The target is a prophage protein from Enterobacteriaceae, or possibly one domain of it. Its binding site is mostly helical, a stretch of hydrophobic side chains with charged residues among them. The binder is an 88-residue minibinder with three helices.

Target sequence: MNPVSLCDAKCRVQQAQEMLSLWLEATTNDDRTANLLGGVLTMLDGIPDVMDAAEGELCVMDALTRSGGKA

Starting binder: MSDEEIARFHRRKLREVAELKPKLAKALAEGKMNSPPRTIIQLINRAIDVLQLIEDNAPSPDSEPARNARILMKELKEVAKNVAEMIN

Predicted structure:
């Protein structure tokens, strides 16, 4: 199902953000790795919020597609 | 890769992200459906690029940084696939 798939994608991004945060906290003696990890977190920041916003619109479109819907 | 090359690569990817984030915010405000998924994929690919850099420059393929990077790249590639299926 498309709505379940988007929810799964959001959850996977949030899990990646959590793992990255824990990994960054554990990185104490490697400034290069810590900086790269911070960069990755910056790149992912806000994506779950965007997925939340899109989830409602995709569910409506999916329902219309299944019913043979109209614009 | 040298420390300078790594820093330059990373800075370039961060610049690309800094350009993509405002585009994503604007596309959401305008209610566009196809633009947000494309931009999300580009942001995820930038994160994958940096994770690949971490793996490539890890002490060994079996080291913790390399293993962590591979796990995260695999998860993010799945996200990108799922998002790409929404563009059609």
């Amino acid at each position: 199902m498309n709505p379940v798939s988007l929810c799964d994608a959001k959850c996977r991004v949030q899990q990646a953000q959590e793992m990255l945060s824990l990994w960054l906290e554990a990185t104490t003696n490697d400034d290069r790795t810590a900086n790269l990890l911070g960069g990755v977190l910056t790149m992912l920041d806000g994506i779950p919020d965007v997925m939340d916003a899109a989830e409602g619109e995709l569910c409506v479109m999916d329902a219309l597609t299944r019913s043979g819907g109209k614009a | 890769m040298s420390d300078e090359e790594i820093a330059r690569f990373h800075r370039r990817k961060l610049r690309e992200v800094a350009e993509l984030k405002p585009k994503l915010a604007k596309a959401l405000a305008e209610g566009k459906m196809n633009s947000p998924p494309r931009t999300i994929i580009q942001l995820i690919n930038r994160a994958i690029d940096v994770l690949q850099l971490i793996e490539d420059n890890a002490p060994s393929p079996d080291s913790e940084p390399a293993r962590n990077a591979r796990i995260l790249m695999k998860e993010l590639k799945e996200v990108a696939k799922n998002v790409a299926e929404m563009i059609n």

All structures and outcomes here are computed, and none comes from a lab measurement. Each variant makes one or two swaps in the template, the best binder so far, and scoring above it means a better predicted design. Residues belong to the binder unless labelled as the target's.

## D3Q/A47I

D3 in helix 1 forms a salt bridge with target R32, while A47 in helix 2 sits against target M43 and L44. Swapped together for glutamine and isoleucine, they score below the template. No reliable complex emerges, so neither the lost charge nor the added bulk can be singled out.

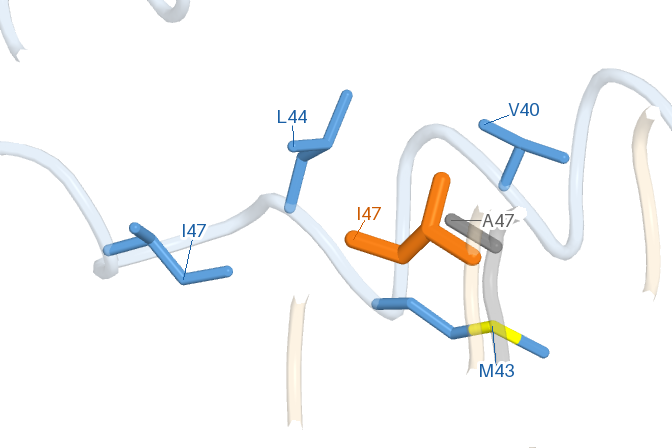
A47I beside target V40, M43, L44 and I47, with the old side chain gray, the new one orange and target residues blue. Dashes in these pictures mark polar contacts in a single prediction; only those that persist from model to model count as bonds in the text.

## L43W

L43 in helix 2 rests on target I47. With tryptophan in its place, the variant scores far below the template and has no dependable binding pose. The large ring may simply not fit between the helices.

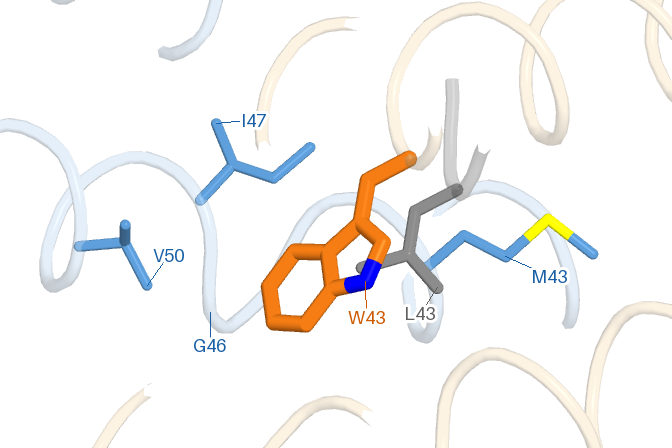
L43W with target M43, G46, I47 and V50.

## I54Y

Further along helix 2, tyrosine replaces I54, which touches target W23, L36 and L37. The result scores below the template. Its placement on the target is uncertain, but a longer side chain with a polar tip may suit this hydrophobic patch poorly.

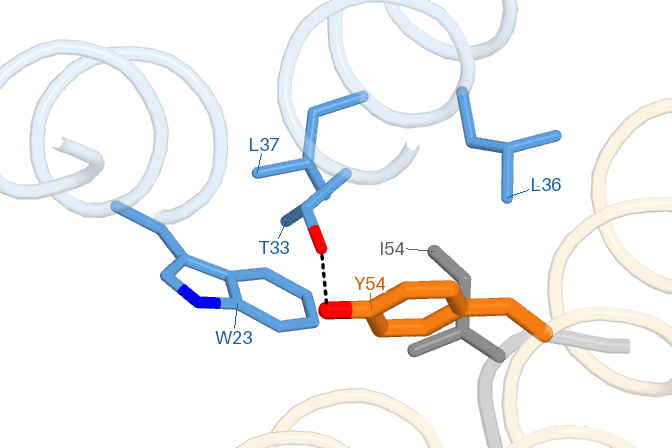
I54Y among target W23, T33, L36 and L37.

## K21H

K21 reaches from helix 1 to hydrogen-bond with the backbone of target T42 and D45. Histidine here scores far below the template, leaving no trustworthy structure to inspect. Shorter and usually neutral, it probably cannot reach and satisfy those backbone oxygens as lysine does.

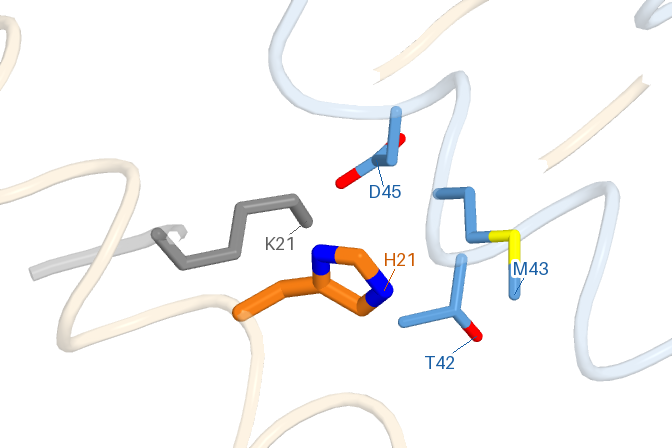
K21H near target T42, M43 and D45.

## M33N

M33 in helix 2 lies against target E57. Swapping it for asparagine scores about level with the template, which stays unchanged. N33 makes no lasting target contact, suggesting that methionine contributes little in this setting.

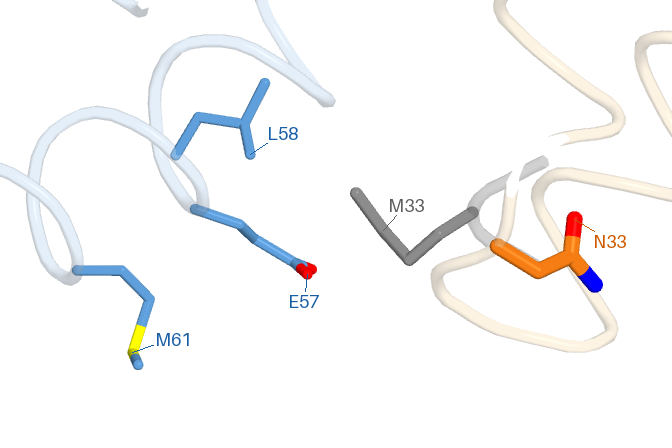
M33N alongside target E57, L58 and M61.

## L43I

This swap turns L43, the neighbor of target I47, into its isomer isoleucine. It scores far above the template and is carried forward. I43 still touches target I47, while K21 gains a hydrogen bond to the backbone of target M43 and A47 loses contact with that residue. Branching closer to the backbone may let the helices settle into a better fit.

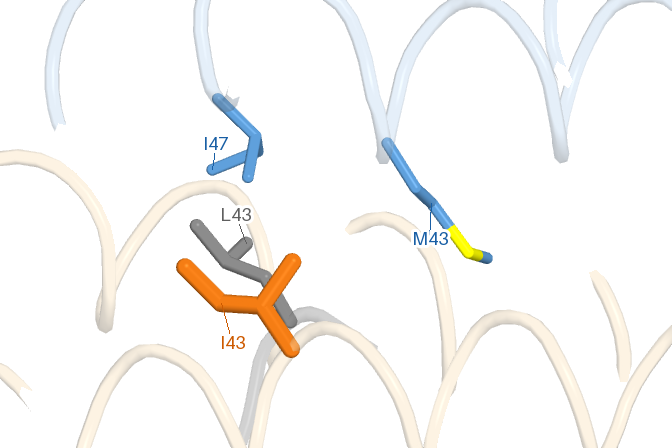
L43I next to target M43 and I47.

## N82D

N82 in helix 3 only grazes target D8, A9 and R12. Aspartate, similar in shape but negative, scores about the same as the template and is not kept. It brushes target A9 and R12 without forming a salt bridge, which may be why the charge matters so little.

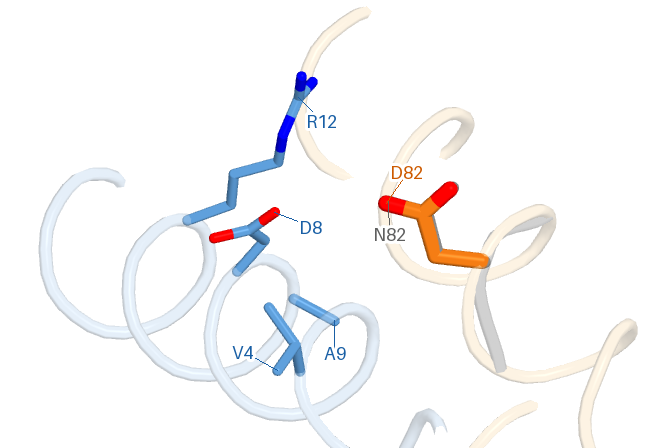
N82D with target V4, D8, A9 and R12.

## P37F

P37 in helix 2 has no consistent contact with the target. Phenylalanine there scores above the template, and this variant takes over. The ring meets target L6, A54 and L58, and L28 picks up target A53. The gain likely comes from covering hydrophobic surface that proline could not reach.

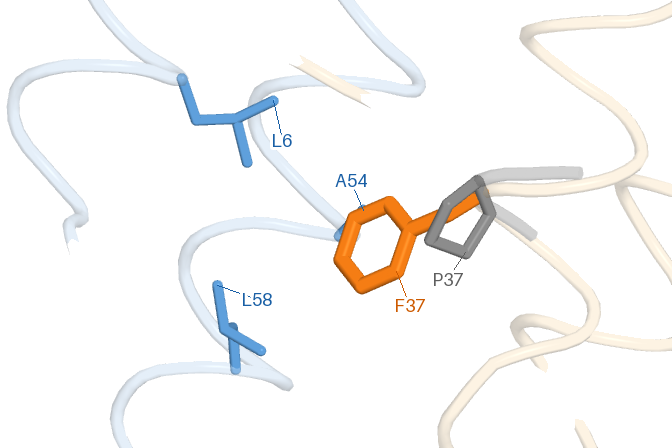
P37F beside target L6, A54 and L58.

## E85R

Arginine reverses the charge of E85, a helix 3 residue in faint contact with target S5. The variant scores on a par with the template, so E85 stays. R85 finds no steady partner on the target and probably faces solvent.

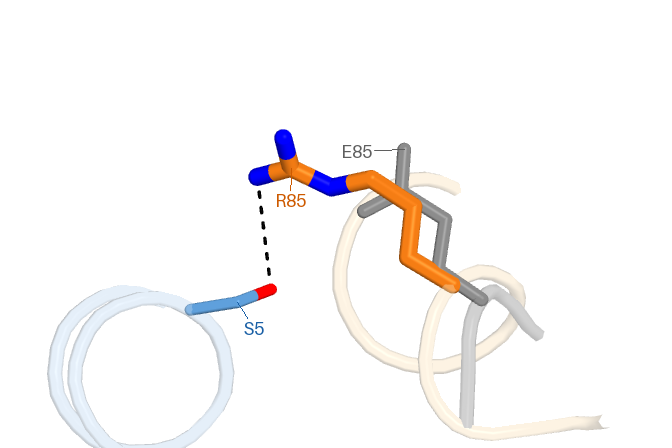
E85R near target S5.

## I6A

I6 in helix 1 leans on target R32 and L36. Cutting it down to alanine scores far below the template. A6 still reaches target R32 but loses target L36, and A47 comes away from target L44. Isoleucine's bulk seems to anchor this end of the interface.

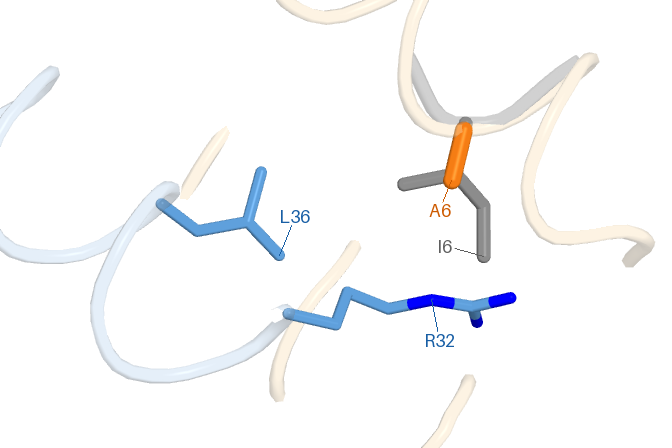
I6A with target R32 and L36.

## V17I

Isoleucine adds one carbon to V17, which meets target M43 from helix 1. This scores below the template. I17 keeps the contact, but L14 loses target T42 and K21 loses its bond to the backbone of target M43. Even this much extra volume may nudge helix 1 out of position.

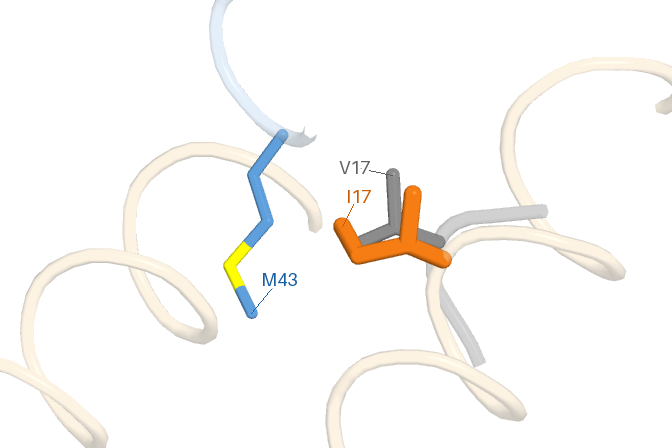
V17I against target M43.

## V79R

V79 in helix 3 nestles among target A9, R12 and V13. The arginine variant scores far below the template. R79 touches the same residues but brings a positive charge close to target R12, while E78 loses that residue and I71 loses target M19. Repulsion and crowding are both plausible causes.

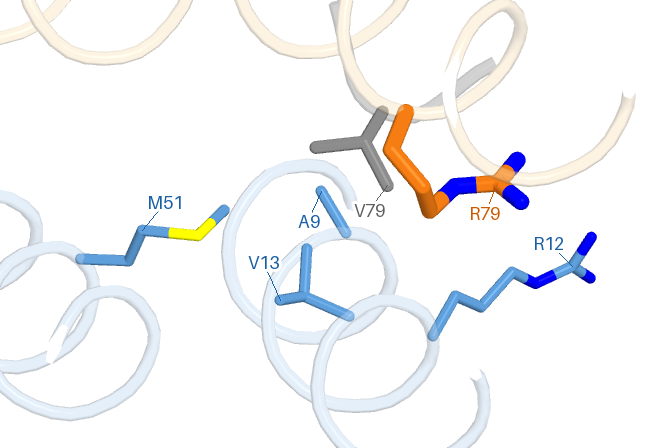
V79R among target A9, R12, V13 and M51.

## N82E

In the current template, N82 lightly touches target S5, A9 and R12. Glutamate scores about even with it and is not adopted. E82 makes a salt bridge with target R12 and contacts target A9, including a backbone hydrogen bond. It also sits near the negative target D8, which may cancel the benefit.

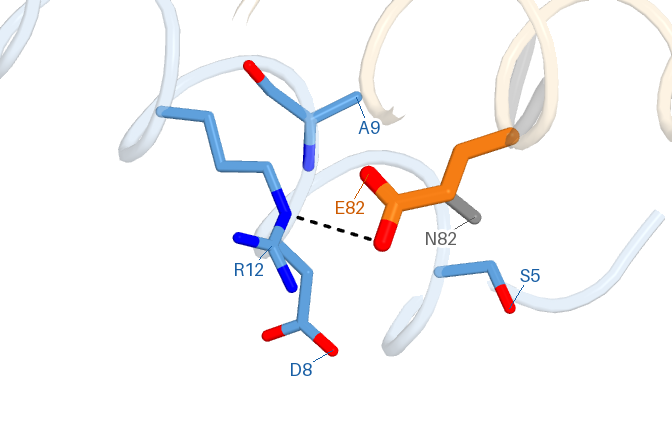
N82E with target S5, D8, A9 and R12.

## I43Q

Polar glutamine replaces I43, which presses on target I47. The variant scores below the template. Q43 trades that packing for a hydrogen bond to the backbone of target M43, and K21 loses its bonds to target M43 and D45. The new bond apparently does not repay what is lost.

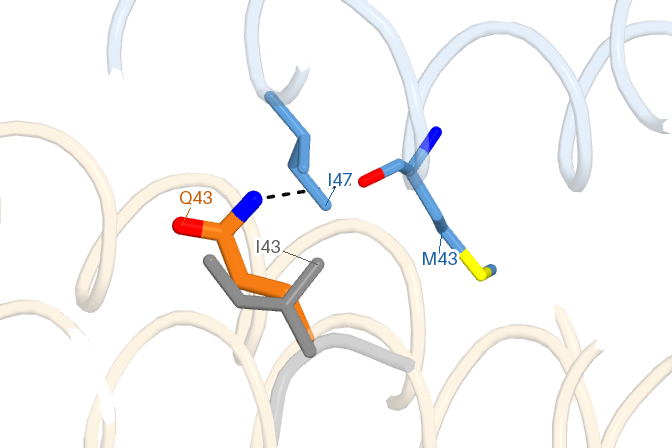
I43Q beside target M43 and I47.

## I43L

Here I43, against target I47, goes back to leucine with F37 now present. The reversal scores below the template. L43 still meets target I47, but K21 loses its bond to target M43 and F37 loses target L58. That K21 bond comes with isoleucine and goes with leucine in both comparisons, suggesting that shape here influences how the neighbors sit.

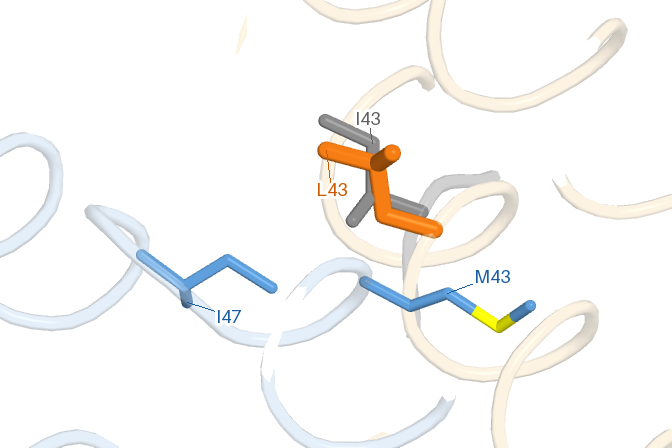
I43L with target M43 and I47.

## K32H/M86Q

The loop residue K32 has a backbone hydrogen bond with target E57, and M86 in helix 3 touches target N2 and L58. With histidine and glutamine in their places, the variant scores about the same as the template, and neither is kept. H32 has no stable contact, while Q86 bonds to the backbone of target N2 and touches target L6. The effects could be small or could offset each other.

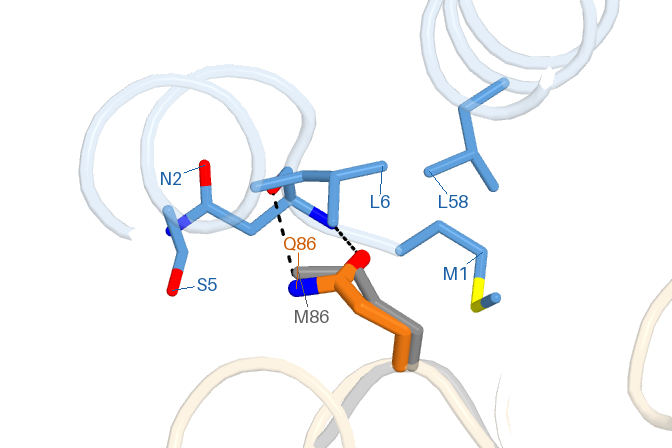
M86Q near target M1, N2, S5, L6 and L58.

## I43S/N82Y

Serine replaces I43 at target I47, and tyrosine replaces N82, which skims target S5, A9 and R12. The pair scores far below the template. Y82 spreads over target P3, V4, S5, L6 and A9, and S43 still touches target I47, but K21 loses its bond to target M43. Lost hydrophobic bulk at position 43 is a reasonable suspect, though neither swap is tested alone.

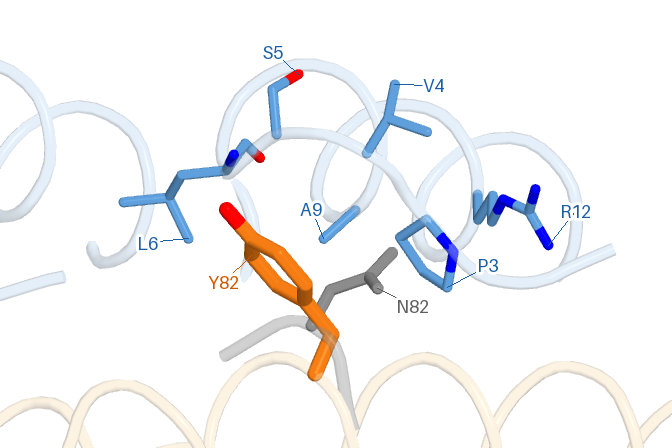
N82Y alongside target P3, V4, S5, L6, A9 and R12.

## P36V/V79A

P36 in helix 2, scarcely touching target E57, becomes valine, while V79, against target A9, R12 and V13, becomes alanine. This variant scores above the template and replaces it. V36 only grazes target V50 and A54, A79 lets go of target V13, and M33 gains target A54, E57 and L58. Removing proline may relax helix 2, or alanine may let helix 3 sit closer, but the credit cannot be divided.

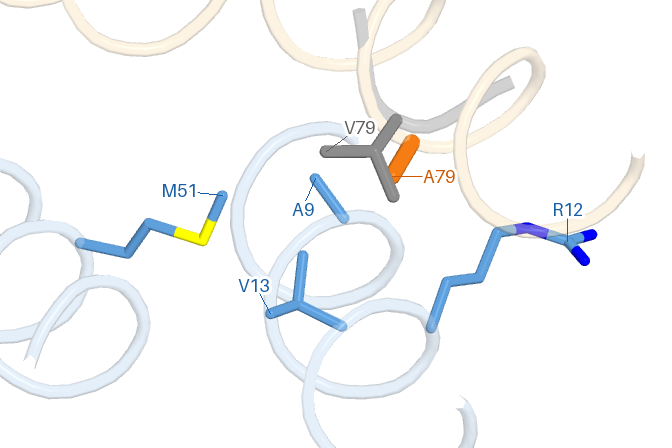
V79A with target A9, R12, V13 and M51.

## D3E

Glutamate lengthens D3, the salt-bridge partner of target R32, by one carbon. It scores roughly level with the template, so D3 remains. E3 makes the same bridge, suggesting that this pairing tolerates either length.

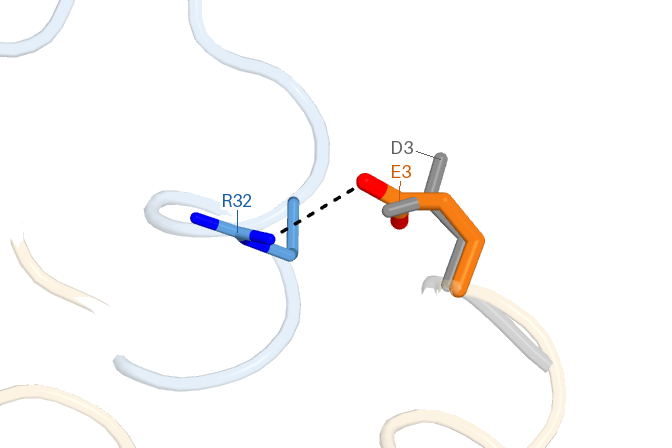
D3E next to target R32.

## The best design and what the target wants

The best design in the series carries P36V/P37F/L43I/V79A. It scores far above the starting binder, and its interface is predicted with confidence.

Final binder: MSDEEIARFHRRKLREVAELKPKLAKALAEGKMNSVFRTIIQIINRAIDVLQLIEDNAPSPDSEPARNARILMKELKEAAKNVAEMIN

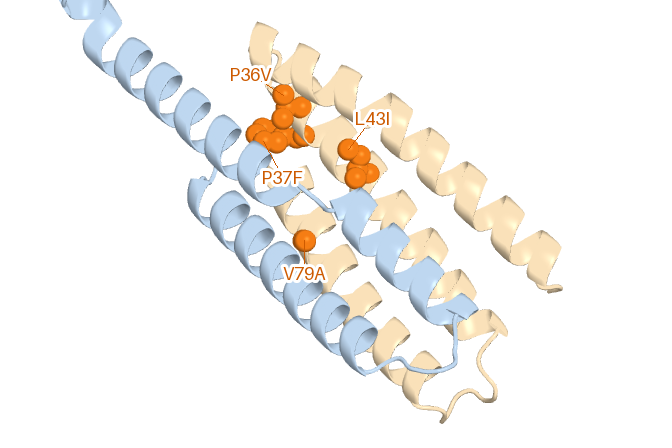
The final complex, with the target pale blue, the binder pale orange and side chains that differ from the start as orange spheres.

The predictions favor a hydrophobic core with closely matched shapes. At position 43, facing target I47, isoleucine does best, ahead of leucine, tryptophan and glutamine. Phenylalanine at 37 extends the core toward target L6, A54 and L58. Around target L36, isoleucine is preferred to alanine at 6 and to tyrosine at 54, while valine at 17 suits target M43 better than isoleucine does.

Among polar contacts, they favor lysine at 21, bonding to the backbone of target T42, M43 and D45. Either acidic residue at 3 can pair with target R32. Position 79 is best kept small and uncharged beside target R12, with alanine supported only in combination with V36.

Positions 32, 33, 82, 85 and 86 accept some polar swaps with little predicted effect, so extra contacts there need not mean a better design. The things to avoid are oversized or polar side chains in the core, a trimmed side chain at 6, histidine at 21 and arginine at 79.